Engineer: The surface to be covered is a patch of strands and adjoining loops on the BIG2 domain-containing protein from Bifidobacterium.

Target: MTAVAVTAADGNTKPSVVQGATLALKATATHADETTVDVTMQATFSSKDVGVATVDGRTLTAVKAGSARITASYGGATSPDFAVTVTAPSS

Starting minibinder: LVRRIVRAIRNGKANSQADVRAIVRAIAGFSDRDLSRVADAFVGRPGTGIQALRMMRDKGYRRAFRILKRKLLRRKDLPPMQRRIVESIQ

The predicted pose of the binder on its target:
């Protein structure tokens, strides 16, 4: 049994990204023996909210202020939603 | 079919990468005129349009890609950061 999780590459579980900036993504797989493996290079990342943030490969691009739900798929498993907050540029 | 796709984009019904992928696949055989109509709808939704542009690049849909990229870049009020994103997609 394999579980998949997605985070920012630095491990941040609640990243905030200003519009126009990018965020590197990371995926980890947890196996039945509780070992974890970095599967970032093998996983498929996807955005459920492309109006807020888009994903190209392993890189999220912030488009418009809001919250975007990101997932990663690996080995037939799909991660829970990973929330990325996109903020508007301030003065 | 073209009208339905255009309406879905304009009404914000294409929200996920899966939604955009379905649209990009559906328009693969469209004429330049119908591609232009779909592209106009994407221009009104730049985040959705950016995702579509990347998918068109990746699938090798060069006609649709050029039409959409040109229309996005011709939009005068496109926010500067979104313009930079579109310019970077080749």
């Amino acid at each position: 049994m394999t579980a998949v999780a997605v985070t920012a590459a630095d491990g941040n579980t609640k990243p905030s990204v200003v519009q126009g900036a990018t965020l590197a993504l990371k995926a980890t797989a947890t196996h039945a023996d509780e070992t974890t493996v970095d599967v970032t290079m093998q996983a498929t990342f996807s955005s459920k909210d492309v109006g807020v943030a888009t994903v190209d490969g392993r890189t999220l691009t912030a488009v418009k202020a809001g919250s975007a739900r990101i997932t990663a798929s690996y080995g037939g498993a799909t991660s829970p939603d990973f929330a990325v907050t996109v903020t508007a540029p301030s003065s | 079919l073209v009208r339905r796709i255009v309406r879905a984009i304009r009404n914000g019904k294409a929200n996920s990468q899966a939604d955009v992928r379905a649209i990009v696949r559906a328009i693969a055989g469209f004429s330049d005129r119908d591609l232009s109509r779909v592209a106009d709808a994407f221009v009104g939704r730049p985040g959705t349009g950016i995702q579509a542009l990347r998918m068109m690049r990746d699938k090798g849909y060069r006609r649709a890609f050029r039409i959409l990229k040109r229309k996005l870049l011709r939009r005068k009020d496109l926010p500067p950061m979104q313009r930079r994103i579109v310019e970077s997609i080749q």

Analyst: All structures and outcomes here are computed predictions, untested by experiment. The starting binder has no reliable placement on the target. Each variant is compared with the parent sequence, meaning the best design so far.

Engineer: T48I changes a threonine in binder helix 4 with no assignable contacts. How does binding shift, if at all?

Analyst: It is predicted to shift downward. The placement stays uncertain, so no contact explains the loss.

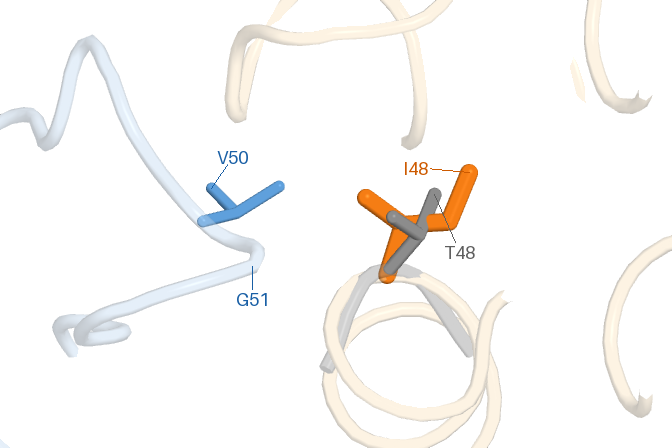
T48I near target V50 and G51, with the old side chain gray, the new one orange and target residues blue. These views use one predicted model apiece and draw its polar contacts as dashes; some don't hold up in repeat predictions, and the text doesn't count them.

Engineer: M81, in helix 6, also lacks a defined partner. Does M81H make a better binder?

Analyst: No, a poorer one in the prediction, again without a dependable pose.

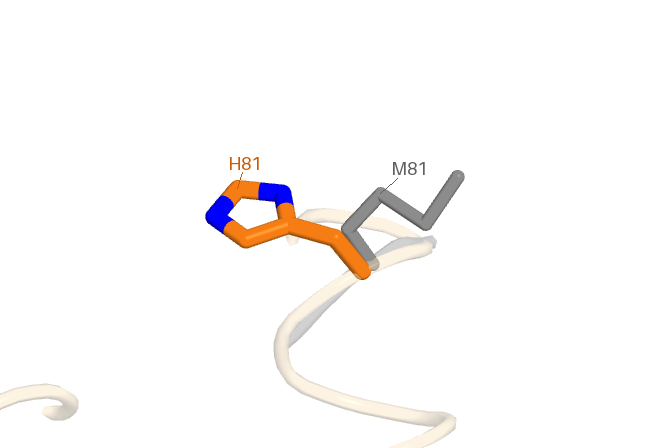
M81H, with the old binder laid onto the new pose.

Engineer: Q17G strips the side chain from a helix 2 residue whose contacts are unknown. Tighter or looser?

Analyst: Looser, as modelled, and still unplaced. Glycine may destabilize the helix.

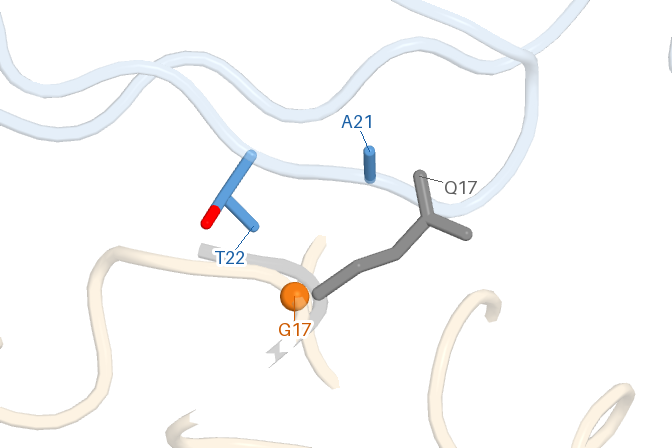
Q17G near target A21 and T22, with the old binder laid onto the new pose.

Engineer: Does binding shift when T48Y puts an aromatic ring at the unplaced threonine?

Analyst: Predicted binding hardly shifts. No trustworthy pose emerges, and the parent sequence stays.

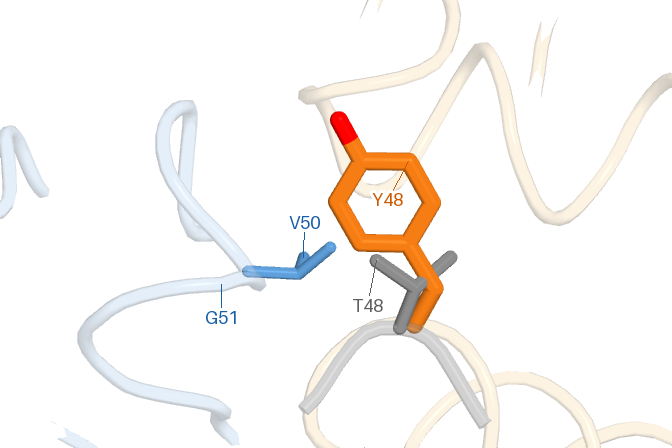
T48Y near target V50 and G51.

Engineer: R57Q removes a helix 4 charge with no established partner. Is that a better binder?

Analyst: No, it is expected to be poorer, with no settled interface to show why.

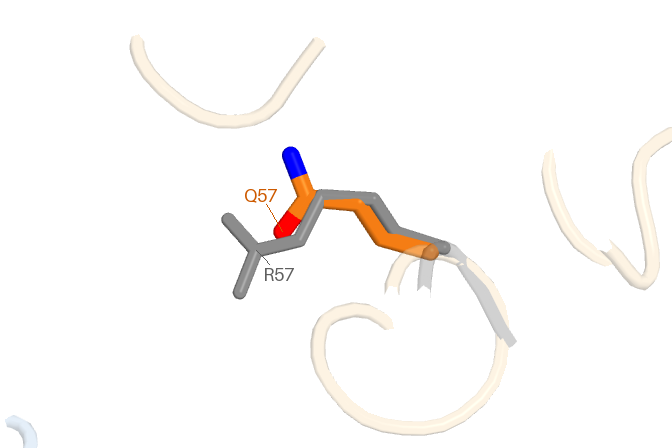
R57Q, with the old binder superimposed on the new pose.

Engineer: Is T48W, with a larger ring replacing that same threonine, tighter or looser?

Analyst: Looser, by prediction, and the pose remains doubtful. Since tyrosine is tolerated, bulk alone seems an insufficient explanation.

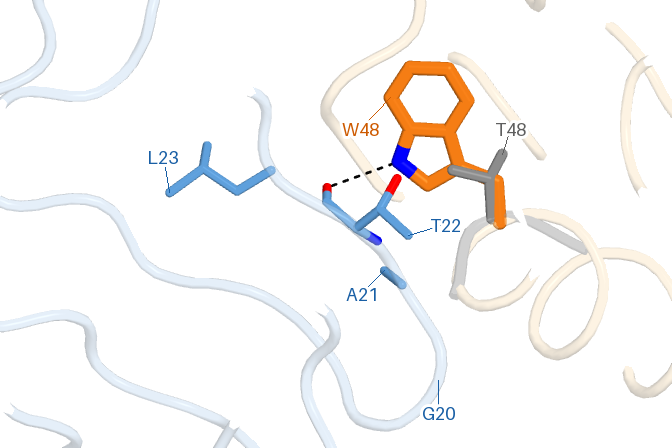
T48W near target G20, A21, T22 and L23, with the old binder laid onto the new pose.

Engineer: I50F/R54K/R57E alters three helix 4 residues, none with dependable contacts. Which way does binding shift?

Analyst: Computed binding shifts downward. Placement is unresolved, and the three effects cannot be separated.

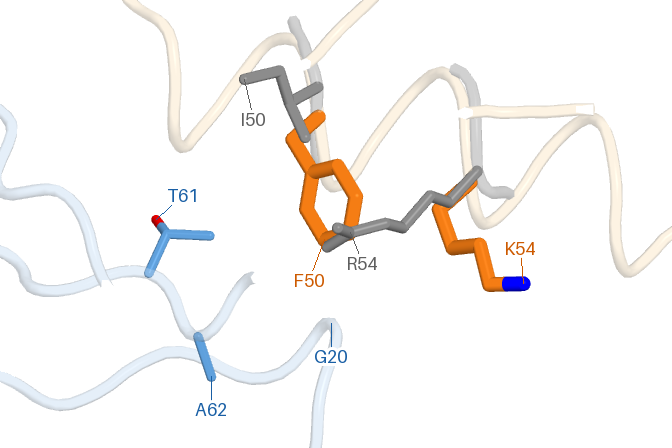
R54K and I50F near target G20, T61 and A62, with the old binder laid onto the new pose.

Engineer: Q17D makes the unplaced helix 2 glutamine shorter and acidic. Is this version better?

Analyst: No, it is predicted to bind more poorly. Without a credible pose, the cause is unclear.

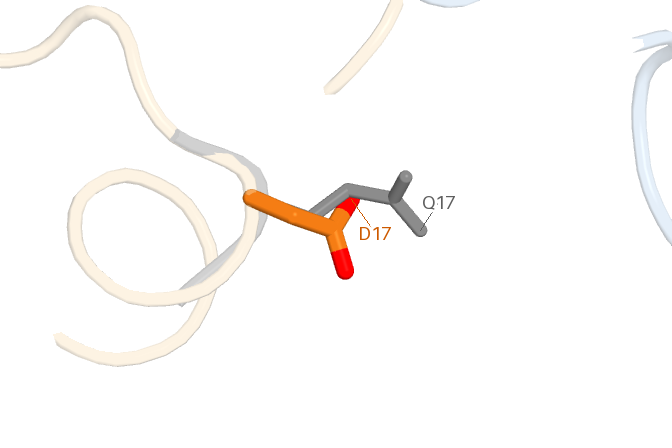
Q17D, with the old binder superimposed on the new pose.

Engineer: R54L puts leucine in helix 4, replacing an arginine with no defined contacts. Tighter or looser?

Analyst: Far tighter in the prediction, so it becomes the parent sequence. The binder now takes a definite pose, with its L54 against target D56. Arginine might seem the natural partner for aspartate, but leucine can pack against the carbon portion of that residue. It may also ease charge crowding on an arginine-rich helix.

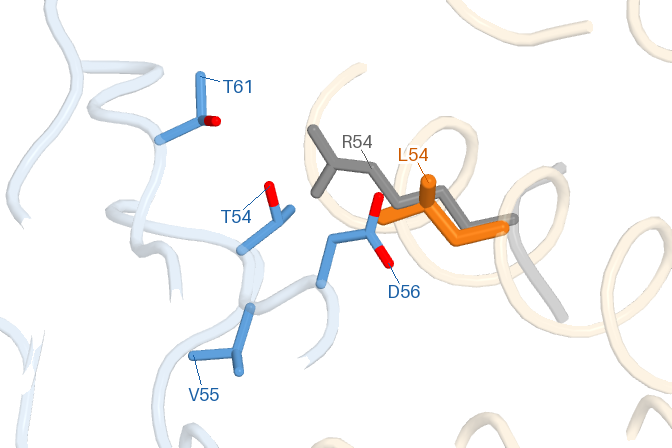
R54L among target T54, V55, D56 and T61.

Engineer: Binder G47 grazes target V50, G51, T54 and V63. Binder L54 rests on target D56, and binder Q82 meets target V63, hydrogen bonding to its backbone. How does G47Q/L54Y/Q82S shift binding?

Analyst: Sharply downward, as modelled, and the pose changes. Binder Q47 skims the target around A21, binder Y54 lies against target V18 and P89 and hydrogen bonds to the target's Q19 backbone, and binder S82 bonds to the target's G20 backbone. The larger helix 4 residues may not fit the earlier arrangement, though no mutation is isolated.

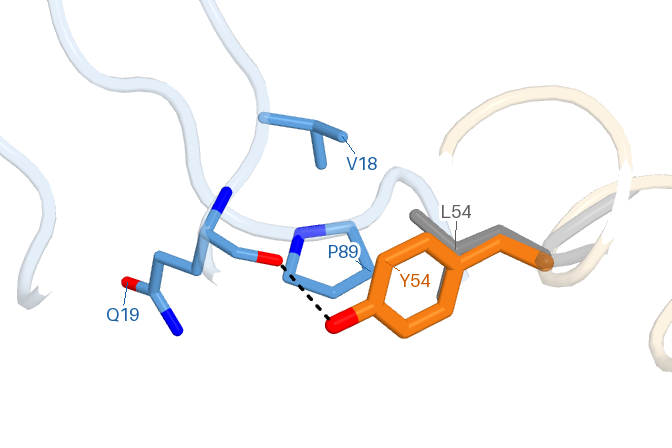
L54Y near target V18, Q19 and P89, with the old binder laid onto the new pose.

Engineer: Binder loop residue N15 shares a backbone hydrogen bond with target V50. Binder Q51 touches target V50 and T54 and bonds to the target's V55 backbone, while binder I85 sits against target T61. Is N15D/Q51Y/I85R better?

Analyst: No, predicted binding is far poorer, and the pose becomes unreliable. Losing the glutamine's hydrogen bond or putting charge at a packing position could each contribute.

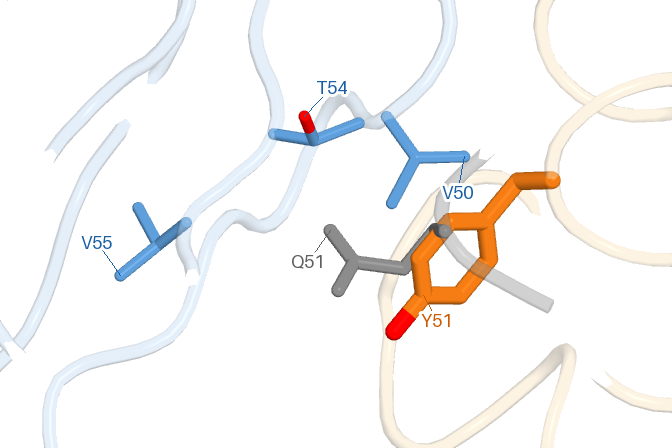
Q51Y near target V50, T54 and V55.

Engineer: Binder T48 now rests against target V50. In this parent sequence, is T48I tighter or looser?

Analyst: Much looser, by prediction. Isoleucine still touches target V50, so the contacts don't explain it. Threonine's smaller size or its hydroxyl may matter.

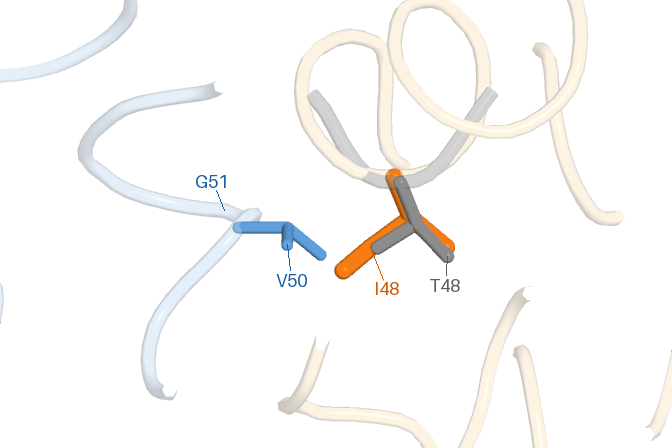
T48I beside target V50 and G51.

Engineer: Binder A26, in helix 2, has no consistent target contact. Binder M81 touches target G20, and binder Q82 holds target V63. How does A26E/M81Q/Q82K shift binding?

Analyst: Steeply downward in the model, leaving no dependable pose. Changing adjacent helix 6 contacts may disrupt that edge of the interface, but the blame cannot be divided.

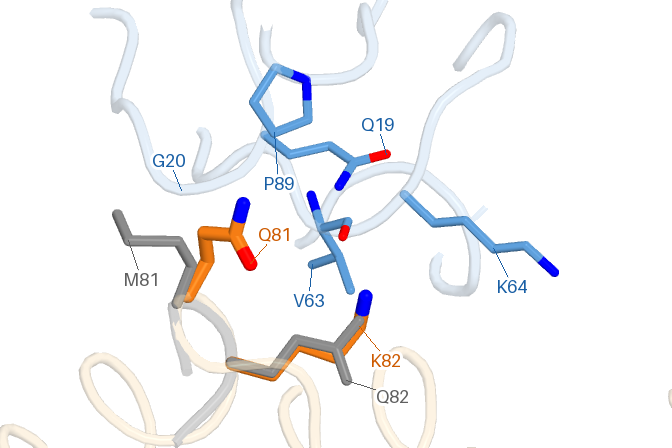
M81Q and Q82K near target Q19, G20, V63 and K64, with the variant laid onto the earlier pose.

Engineer: Does M81H alone, replacing the methionine against target G20, give a better binder?

Analyst: No, it is expected to be far poorer, and the placement turns uncertain. Perhaps a rigid, polar ring cannot replace flexible methionine in these surroundings.

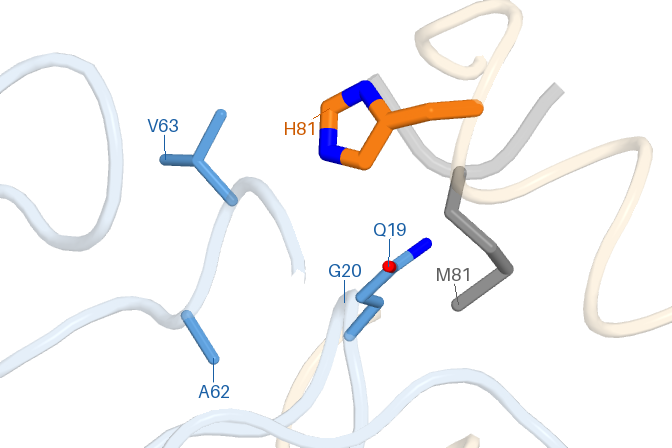
M81H near target Q19, G20, A62 and V63.

Engineer: In the binder's loops, S16 touches target K48 and G29 has no steady partner. Binder Q82 still bonds to target V63. Is S16E/G29S/Q82I tighter or looser?

Analyst: Tighter, as computed, and all three mutations carry forward. Binder E16 lies against target K48, binder S29 makes no lasting contact, and binder I82 packs against target V63 without the hydrogen bond. Isoleucine plausibly suits the nonpolar valine, and glutamate may complement the lysine, although no salt bridge appears. No single mutation can take the credit.

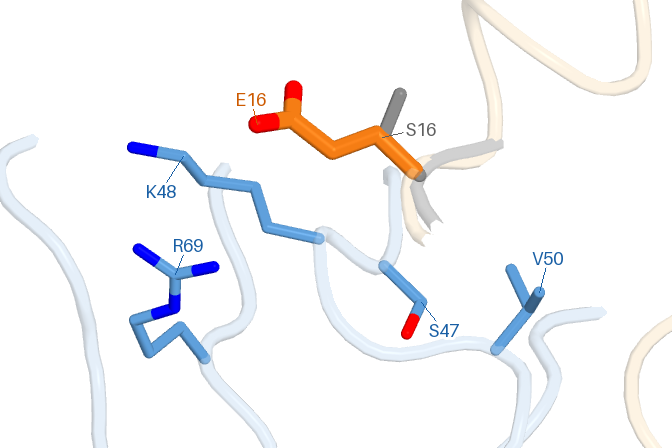
S16E near target S47, K48, V50 and R69.

Engineer: Binder N15 bonds to target V50, binder R57 forms a salt bridge with target D56, and binder I85 contacts target T61. How does N15S/R57Y/I85L shift binding?

Analyst: Far downward in the prediction, with the pose no longer secure. Tyrosine cannot keep the salt bridge, a plausible cause, though the other mutations may contribute.

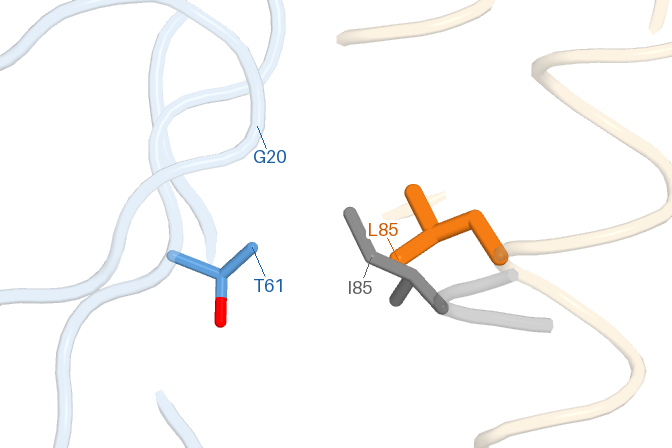
I85L near target G20 and T61, with the variant laid onto the earlier pose.

Engineer: Binder M81 now touches target Q19, G20 and P89. Is M81H better than this parent sequence?

Analyst: Yes, it is the better predicted binder and is kept. Binder H81 retains the contacts with target Q19 and G20, loses target P89, and hydrogen bonds to the target's V63 backbone. The benefit depends on S16E/G29S/Q82I. One possibility is that replacing binder Q82 frees that backbone to bond with histidine.

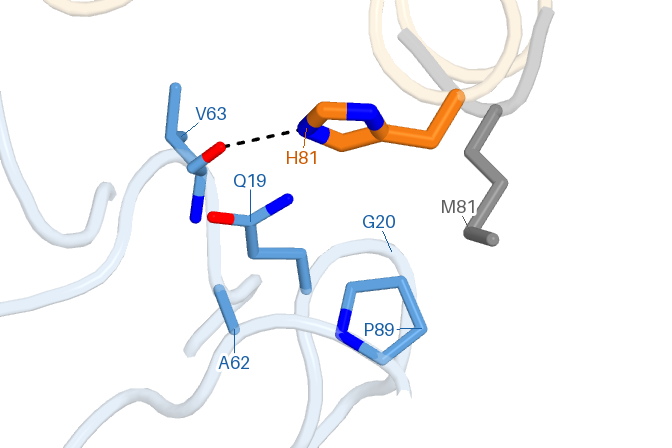
M81H among target Q19, G20, A62, V63 and P89.

Engineer: Which design is best overall?

Analyst: S16E/G29S/R54L/M81H/Q82I, which has a confidently modelled interface and is predicted to bind far better than the start.

Final sequence: LVRRIVRAIRNGKANEQADVRAIVRAIASFSDRDLSRVADAFVGRPGTGIQALLMMRDKGYRRAFRILKRKLLRRKDLPPHIRRIVESIQ

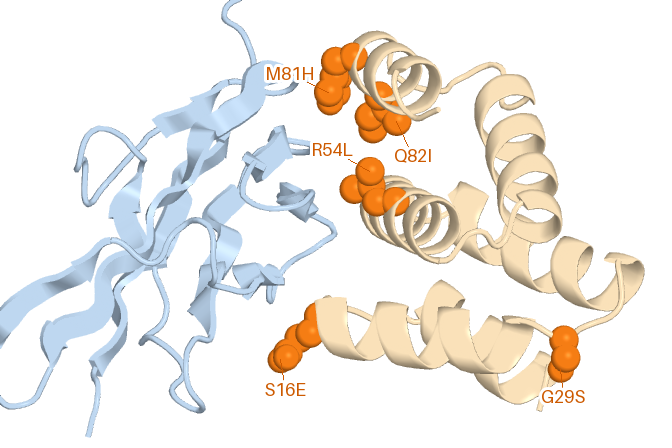
The whole final complex, with the target pale blue, the binder pale orange and side chains that differ from the start as orange spheres.

Engineer: What does this target want from a binder?

Analyst: The predictions favor helix 4 lying across target V50 and the strand from T54 to D56. Leucine at binder position 54 is the clearest gain, with binder R57 supplying the positive charge for target D56. Binder I50 packs against target T54, binder Q51 offers an amide to the backbone, and binder position 48 prefers threonine to isoleucine.

On one flank, binder N15 and Q17 make backbone hydrogen bonds with target V50 and S47, while binder E16 meets target K48. On the other, the favored design sets nonpolar binder I82 and I85 against target V63 and T61, though their support comes from combined mutations. Histidine at binder position 81 is favored only once S16E/G29S/Q82I is present.

The predictions disfavor glycine or aspartate at binder position 17, at least in the starting sequence. They also disfavor combinations that put tyrosine at binder position 51, 54 or 57, or positive charge at 82 or 85.